Nanobody design against a DUF4783 domain-containing protein

The target is a DUF4783 domain-containing protein from Bacteroidota.

Target sequence: MDFMKHWILSICFIIAGFANANAQTETDMVVRALKTANPDLITTYLDDYVDMKLLDKDEVKNMSKNQAAMALKLFYSDNNIKGFEKVSDGGKGNLVYILGKLTTSGKSYSITVQLKQKNGTLYIITMRIS

Starting nanobody, numbered sequentially along the chain: QVQLQESGGGLVQAGGSLRLSCAASGSISSDYIMTWYRQAPGKQREWVATMLPDGTLFYASSVEGRFTLSRDNAKNTVYLQMNSLKPEDTAVYYCNLFQDVDSYWGQGTQVTVSS

The predicted pose of the binder on its target:
Amino acid sequence: MDFMKHWILSICFIIAGFANANAQTETDMVVRALKTANPDLITTYLDDYVDMKLLDKDEVKNMSKNQAAMALKLFYSDNNIKGFEKVSDGGKGNLVYILGKLTTSGKSYSITVQLKQKNGTLYIITMRIS
Amino acid sequence: QVQLQESGGGLVQAGGSLRLSCAASGSISSDYIMTWYRQAPGKQREWVATMLPDGTLFYASSVEGRFTLSRDNAKNTVYLQMNSLKPEDTAVYYCNLFQDVDSYWGQGTQVTVSS
Repeated sequence: MDFMKHWILSICFIIAGFANANAQTETDMVVRALKTANPDLITTYLDDYVDMKLLDKDEVKNMSKNQAAMALKLFYSDNNIKGFEKVSDGGKGNLVYILGKLTTSGKSYSITVQLKQKNGTLYIITMRIS
Repeated sequence: QVQLQESGGGLVQAGGSLRLSCAASGSISSDYIMTWYRQAPGKQREWVATMLPDGTLFYASSVEGRFTLSRDNAKNTVYLQMNSLKPEDTAVYYCNLFQDVDSYWGQGTQVTVSS
């Protein structure tokens, strides 16, 4: 793939390219945070209210950031989460999803994170682990 | 195990429409994620569209407004309605089903858009 073509295309879509590049850069930051498997870092990306579904438990809508952070920290500790591998991501407008796997010793869970961009920063609004 | 069968590809003139289907069979969970990708000759595979289990839809910017995902849960089938097709949409289209930390791929269906 021609590197010069990629640069030229980016220039031709400056406004859309900046929005797309900014959203993808923010998405990559959240992916890197997920890869740390450090819930203290990951929870800094939570929005003020989050919908959360953990395994077979009923979904809890509109959890406060503090409640969601506590639930996620307990989940990571209780399940000994060690890593994250991204499967796919995508976006439309200010909404983004990240799909991946959480790894433990010998077991994996799938995780889907939906995020909303607010003033150039992505915030987690939905988290589903199954 | 899961098997996927794409269908609905073919030759169409620019500006025309096609509807692709991805039918899933086997042990299908209620929480699967269906994604369409496409690959043109000599290019890397490109993400096209994703449907999350809650019904939330995502589209690549190159197809947004022209392509529409829908699902028939009774048939475990996802559809990609492709309108206003352009020669740039010419590719083999693949569906991917993700469930229980595993990805399953169909064999692909050819879409050719003539000018």

All structures and binding changes described here are computed predictions, not measurements.

Trial 1 makes S103E in the binder's CDR3, where Ser103 only grazes the target's Val87. This binder is predicted to match the baseline, the best design so far, in binding the target. The longer Glu103 rests against Val87, apparently to little effect, and the starting design stays.

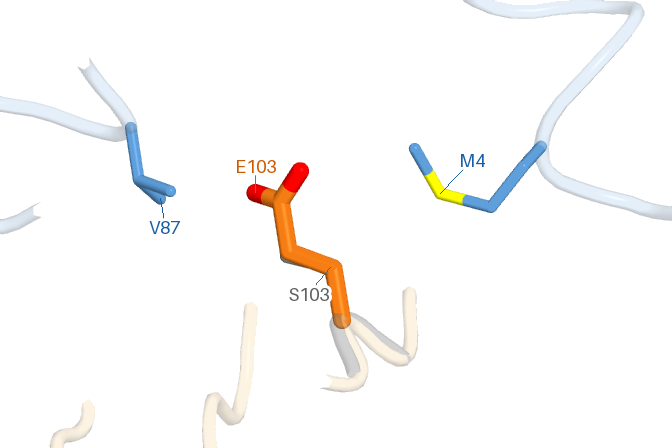
S103E near target Met4 and Val87, with the old binder overlaid on the new pose; close-ups show old side chains gray, new ones orange and target residues blue. Only one of the repeated predictions is pictured each time, with dashes for its possible hydrogen bonds; the text counts only contacts that most of the models share.

Trial 2 combines T56G and L57F in CDR2 with F98L in CDR3. Thr56 brushes target Leu95 and Gln114, Leu57 makes a backbone hydrogen bond to Lys92, and Phe98 lies against Val87, Leu99, Lys101 and Ser110. The combination is likely a large setback. No reliable bound structure emerges, so the cause is unclear, though losing the broad Phe98 ring may contribute.

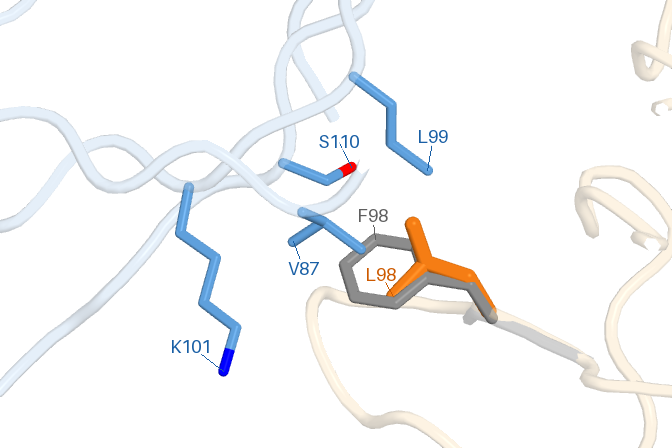
F98L overlaid on the earlier pose, with target Val87, Leu99, Lys101 and Ser110.

Trial 3 makes D54L in CDR2, where Asp54 hydrogen-bonds to target Gln114. The binding outlook is strongly negative, with no convincing placement on the target. Leucine is similar in size but its side chain cannot hydrogen-bond, which suggests that this site needs a polar partner.

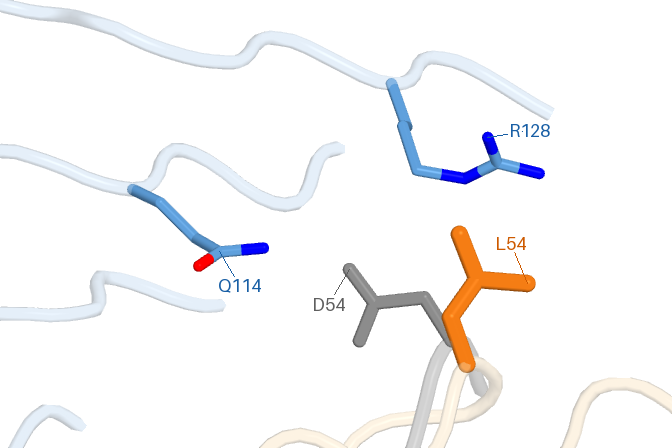
D54L with target Gln114 and Arg128.

Trial 4 makes I33T in CDR1, where Ile33 touches target Leu99. This binder is predicted to outperform the baseline and replaces it. Thr33 keeps the Leu99 contact, so the contacts alone do not explain the gain; a shorter branched side chain may simply fit more comfortably.

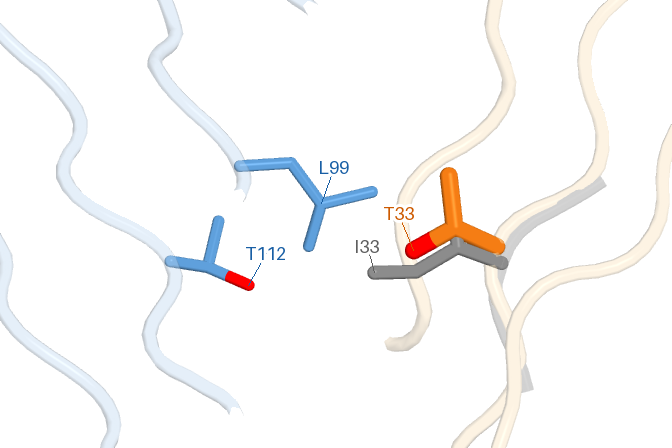
I33T with target Leu99 and Thr112.

Trial 5 makes L57E at the CDR2 residue whose backbone bonds to target Lys92. L57E is likely an improvement and is carried forward. Glu57 only skims Lys92 and the backbone bond drops out, so no new contact accounts for the result. An acid may suit the neighborhood of a lysine better than leucine does, although no salt bridge appears.

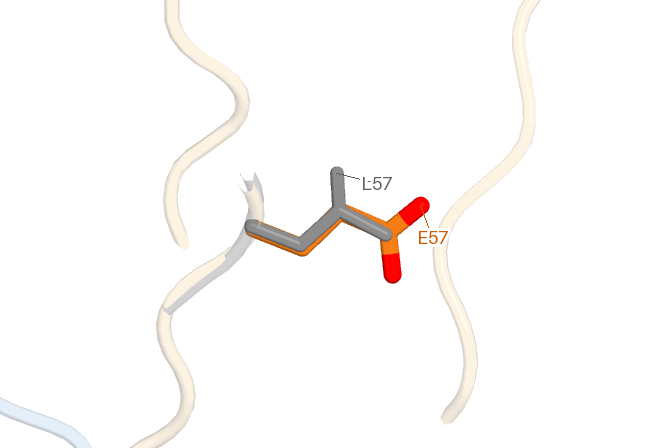
L57E, with the old binder overlaid on the new pose and no target residue close enough to draw.

Trial 6 pairs V101G with S103E in CDR3. The binder's Val101 makes a backbone hydrogen bond to the target's Lys101 and contacts that residue, Ser108 and Tyr109, while Ser103 grazes Val87. The binding outlook is positive, and both mutations join the baseline. Gly101 makes its backbone bond to Ser110 instead, and Glu103 meets Val87. Elsewhere, binder Asp31 gains a salt bridge to Arg128 and contact with Ser130, and Glu57 recovers the backbone bond to Lys92. Removing the valine side chain may let the loop settle differently against the target strand. S103E alone was neutral earlier, which points toward the glycine, but the two may work together.

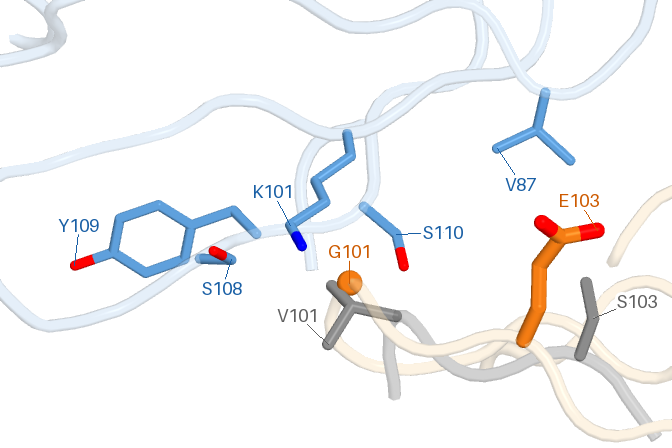
V101G and S103E with target Val87, Lys101, Ser108, Tyr109 and Ser110.

Trial 7 combines D31E and T33V in CDR1 with P53A in CDR2. Asp31 pairs with target Arg128 and touches Ser130, Thr33 meets Leu99, and Pro53 brushes Thr112 and Arg128. This binder is predicted to bind better than the baseline and takes its place. Glu31 and Val33 preserve their predecessors' contacts, while Ala53 has no consistent partner. Valine offers Leu99 a nonpolar surface of about threonine's size, and glutamate has more reach toward the arginine, but no single mutation can be credited.

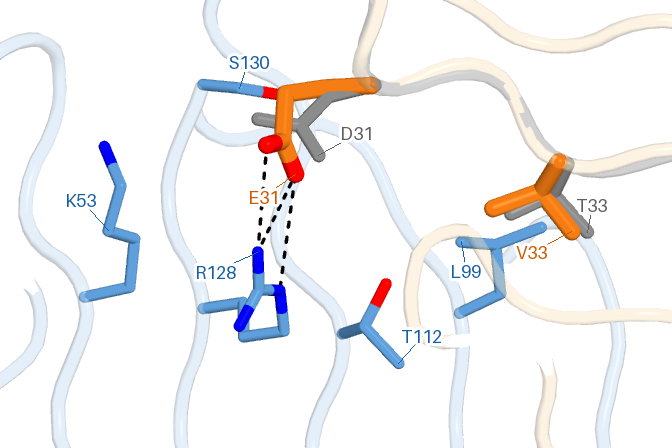
D31E and T33V with target Lys53, Leu99, Thr112, Arg128 and Ser130.

Trial 8 pairs L52H in CDR2 with G101F in CDR3. Leu52 sits against target Tyr97, Thr112 and Gln114, and the Gly101 backbone bonds to Ser110. The pair is likely a large setback, and its bound arrangement is uncertain. Either a polar ring in place of the leucine or a bulky ring in place of the glycine could disturb the fit.

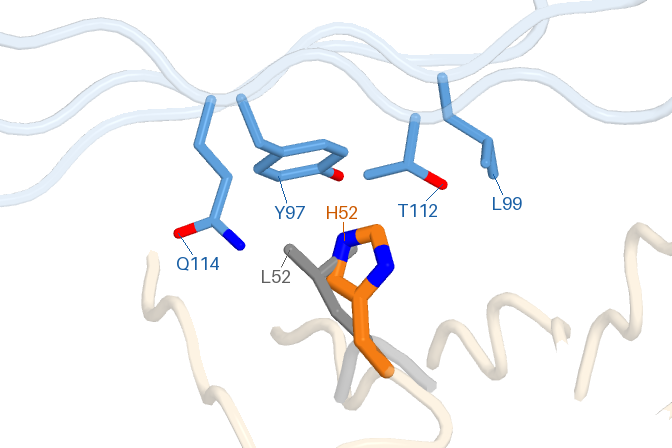
L52H overlaid on the earlier pose, with target Tyr97, Leu99, Thr112 and Gln114.

Trial 9 combines E31H in CDR1 with T50W and D54H in CDR2. Glu31 pairs with target Arg128 and touches Ser130, Thr50 lies against Tyr97 and hydrogen-bonds to it, and Asp54 bonds to Gln114. The binding outlook is strongly negative, and no dependable complex is predicted. Losing the acids and crowding Tyr97 with tryptophan are both plausible causes that this trial cannot separate.

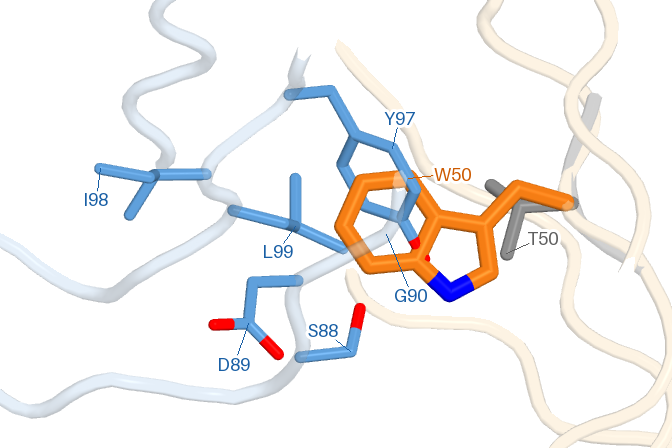
T50W overlaid on the earlier pose, with target Ser88, Asp89, Gly90, Tyr97, Ile98 and Leu99.

Trial 10 combines S29T in CDR1 with G101A and D102E in CDR3. Ser29 and Asp102 have no lasting target contact, and Gly101 has its backbone bond to Ser110. This binder is predicted to bind about as well as the baseline, which is retained. Thr29 and Glu102 remain uninvolved, while Ala101 keeps the bond and adds contact with target Lys101, Ser108 and Tyr109. There appears to be room for a methyl group, with no evident benefit.

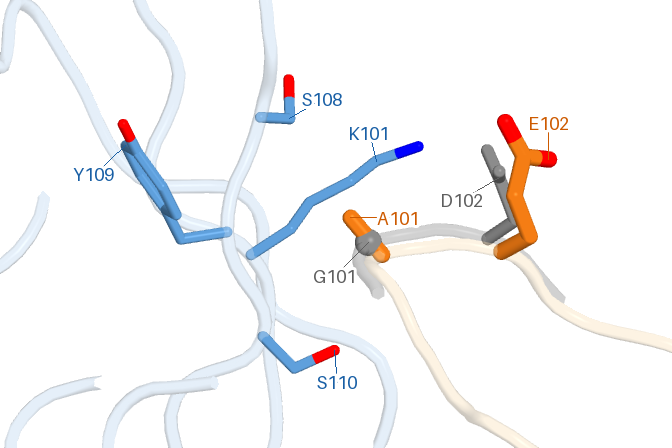
G101A and D102E with target Lys101, Ser108, Tyr109 and Ser110.

Trial 11 makes Q99T in CDR3, where the binder's Gln99 lightly touches target Ser110. Q99T is likely a setback and is dropped. Thr99 touches Ser110 just as lightly, so the contacts offer no explanation. Branching close to the backbone could alter the loop's shape.

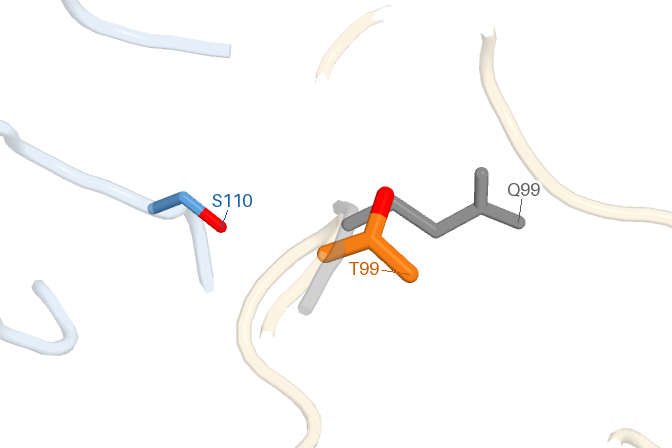
Q99T with target Ser110.

Trial 12 combines V33I in CDR1 with G101F and E103S in CDR3. Val33 meets target Leu99, Gly101 bonds to Ser110, and Glu103 rests on Val87. The binding outlook is strongly negative. Ile33 still meets Leu99, but Ser103 hardly reaches Val87. Phe101 spreads over target Lys101, Ser108, Tyr109 and Ser110, and its backbone bond returns to Lys101. Binder Thr56 gains contact with Gln114, while Glu31 loses Ser130, Trp47 loses a hydrogen bond to Tyr97, and Phe98 loses Gly100. The loop's contacts resemble those of the starting design, suggesting that these mutations together undo the improved seating.

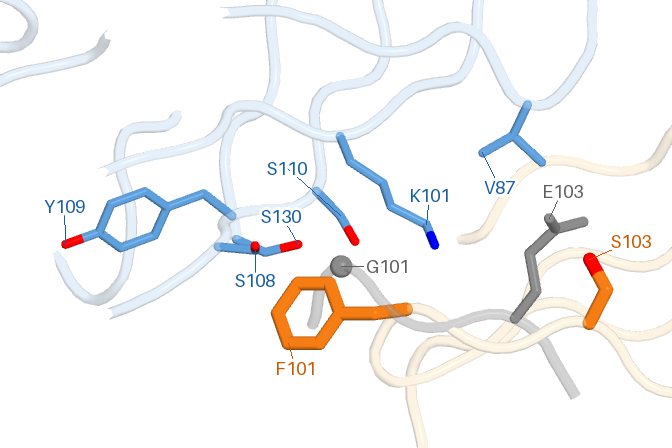
G101F and E103S with target Val87, Lys101, Ser108, Tyr109, Ser110 and Ser130.

Trial 13 combines V33Y in CDR1 with E57L and F58W in CDR2. Val33 touches target Leu99, the Glu57 backbone bonds to Lys92, and Phe58 nestles among Gly91, Lys92, Leu95, Val96 and Tyr97. This binder is predicted to fall far below the baseline, with no trustworthy docked structure. It reverses a favorable mutation at 57 and enlarges the side chains at 33 and 58, so crowding is a possible contributor.

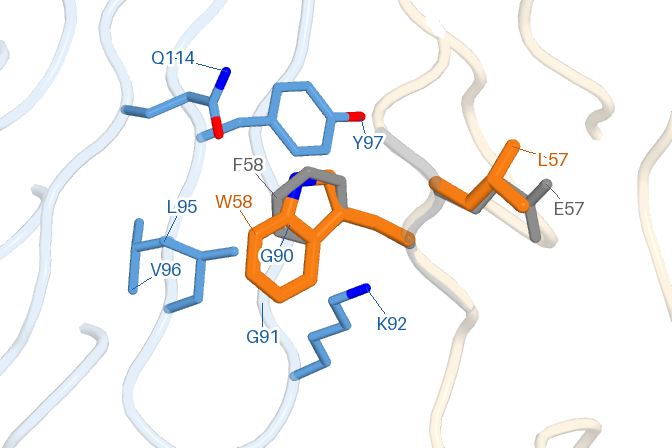
F58W and E57L overlaid on the earlier pose, with target Gly90, Gly91, Lys92, Leu95, Val96, Tyr97 and Gln114.

Trial 14 makes F58V, changing only the CDR2 ring that spans target Gly91, Lys92, Leu95, Val96 and Tyr97. F58V is likely a large setback. Val58 keeps Gly91, Lys92 and Tyr97 but no longer reaches Leu95 or Val96, and a new contact from binder Glu64 to Lys92 does not compensate. Valine is probably too short to fill this largely nonpolar site.

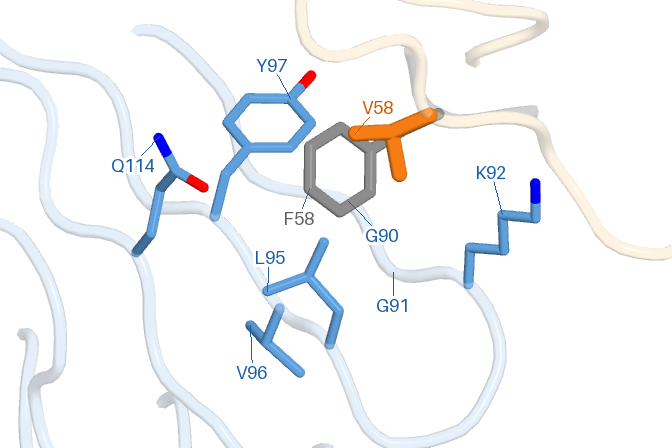
F58V with target Gly90, Gly91, Lys92, Leu95, Val96, Tyr97 and Gln114.

Trial 15 makes F98W in CDR3, where Phe98 covers target Val87, Leu99, Gly100, Lys101 and Ser110. The binding outlook is strongly negative. Trp98 loses Gly100 and Ser110, and binder Glu103 comes away from Val87. The larger ring seems unable to sit as phenylalanine does, so shape probably matters as well as aromatic character.

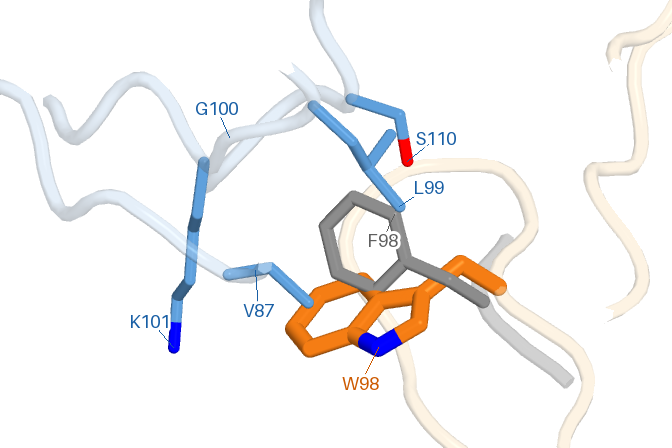
F98W with target Val87, Leu99, Gly100, Lys101 and Ser110.

Trial 16 makes E103V in CDR3, where Glu103 rests on target Val87. This binder is predicted to underperform the baseline. Val103 still touches Val87 and binder Glu64 gains a salt bridge to Lys92, but Phe98 loses contact with target Lys101. A more hydrophobic partner for Val87 does not appear to help, perhaps because it shifts the neighboring packing.

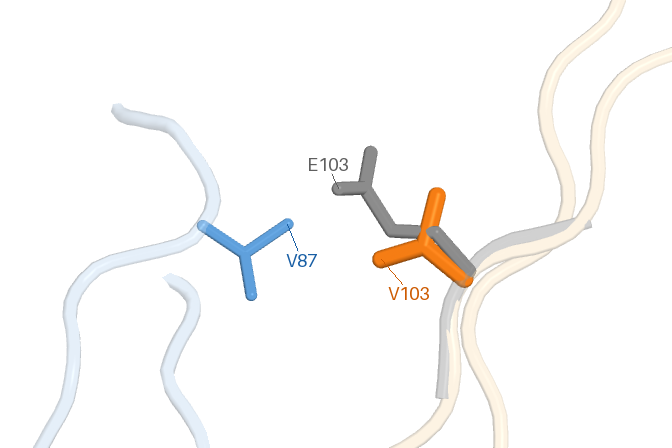
E103V beside target Val87, with the old binder overlaid on the new pose.

Trial 17 combines V33L in CDR1 with F98S and G101S in CDR3. Val33 and Phe98 both touch target Leu99, Phe98 also covers Val87, Gly100, Lys101 and Ser110, and Gly101 bonds to Ser110. The combination is likely a large setback, and the binder finds no well-defined position. Serine cannot replace the ring's nonpolar surface, a plausible cause, although the other mutations may share the blame.

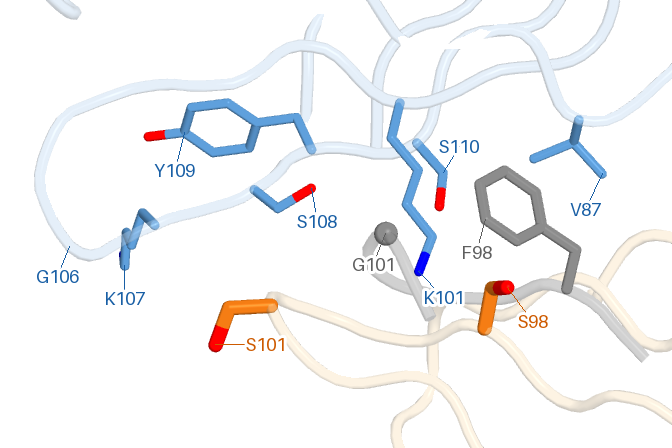
F98S and G101S with target Val87, Lys101, Gly106, Lys107, Ser108, Tyr109 and Ser110.

Trial 18 combines F98L, Q99R and G101D in CDR3. Phe98 fills its site around target Val87 and Leu99, Gln99 grazes Ser110, and Gly101 bonds to Ser110. The binding outlook is strongly negative. Leu98 retains only Leu99 and Ser110, Arg99 has no stable partner, and Asp101 touches Ser108 without the backbone bond. Binder Glu103 trades Val87 for a salt bridge to target Lys101, and Asp100 takes over the Ser130 contact from Glu31. The new charge pair apparently cannot offset the lost packing and backbone bonding.

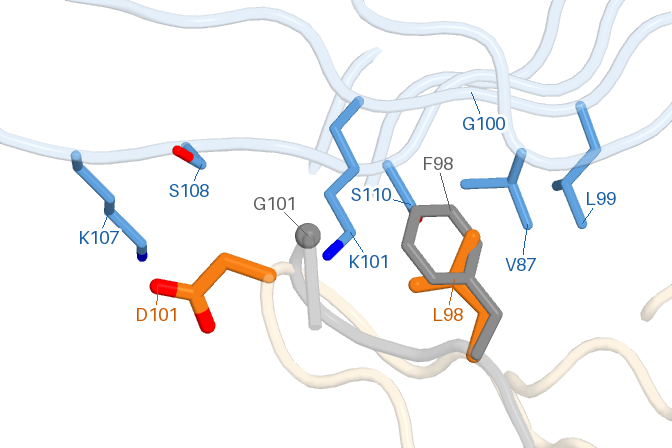
F98L and G101D with target Val87, Leu99, Gly100, Lys101, Lys107, Ser108 and Ser110.

The best design overall comes from trial 7 and differs from the start by D31E, I33V, P53A, L57E, V101G and S103E. Its interface is modelled with confidence, and it is predicted to bind far better than the starting nanobody.

Final sequence: QVQLQESGGGLVQAGGSLRLSCAASGSISSEYVMTWYRQAPGKQREWVATMLADGTEFYASSVEGRFTLSRDNAKNTVYLQMNSLKPEDTAVYYCNLFQDGDEYWGQGTQVTVSS

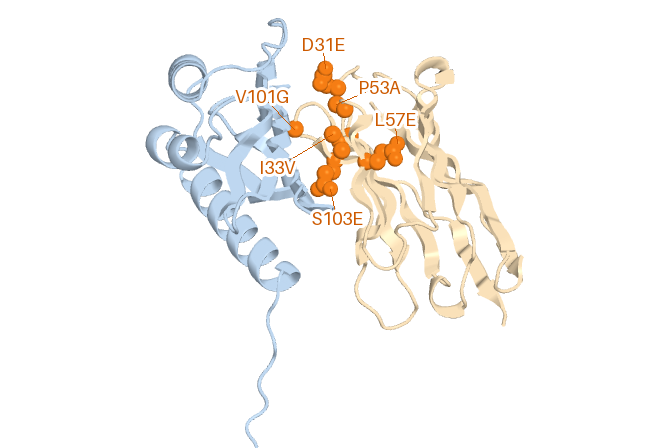
The final complex, with the target pale blue, the binder pale orange and side chains that differ from the start as orange spheres.

On this target's strands, the predictions favor phenylalanine at binder positions 58 and 98, the first against Leu95, Val96 and Tyr97 and the second over Val87 and Leu99. Every replacement tried fares much worse, with F58V and F98W the isolated cases. The binder's framework Trp47, along with Thr50 and Leu52, surrounds target Tyr97, and the first two also hydrogen-bond to it, though none is varied alone. A small branched residue, valine or threonine, is preferred at 33 against Leu99.

Among polar positions, the predictions favor keeping Asp54 for target Gln114, an acid at 31 for Arg128, and glutamate at 57 near Lys92. In CDR3 they favor Gln99 over threonine, Glu103 over valine, and glycine or alanine at 101, where the backbone, like that of binder Asp100, bonds to target Ser110. They argue against leucine at 54 and, from combined mutations only, against bulky rings at 33, 50 and 101. Added contacts or salt bridges do not appear to repay disturbing the phenylalanine packing or the seating of CDR3.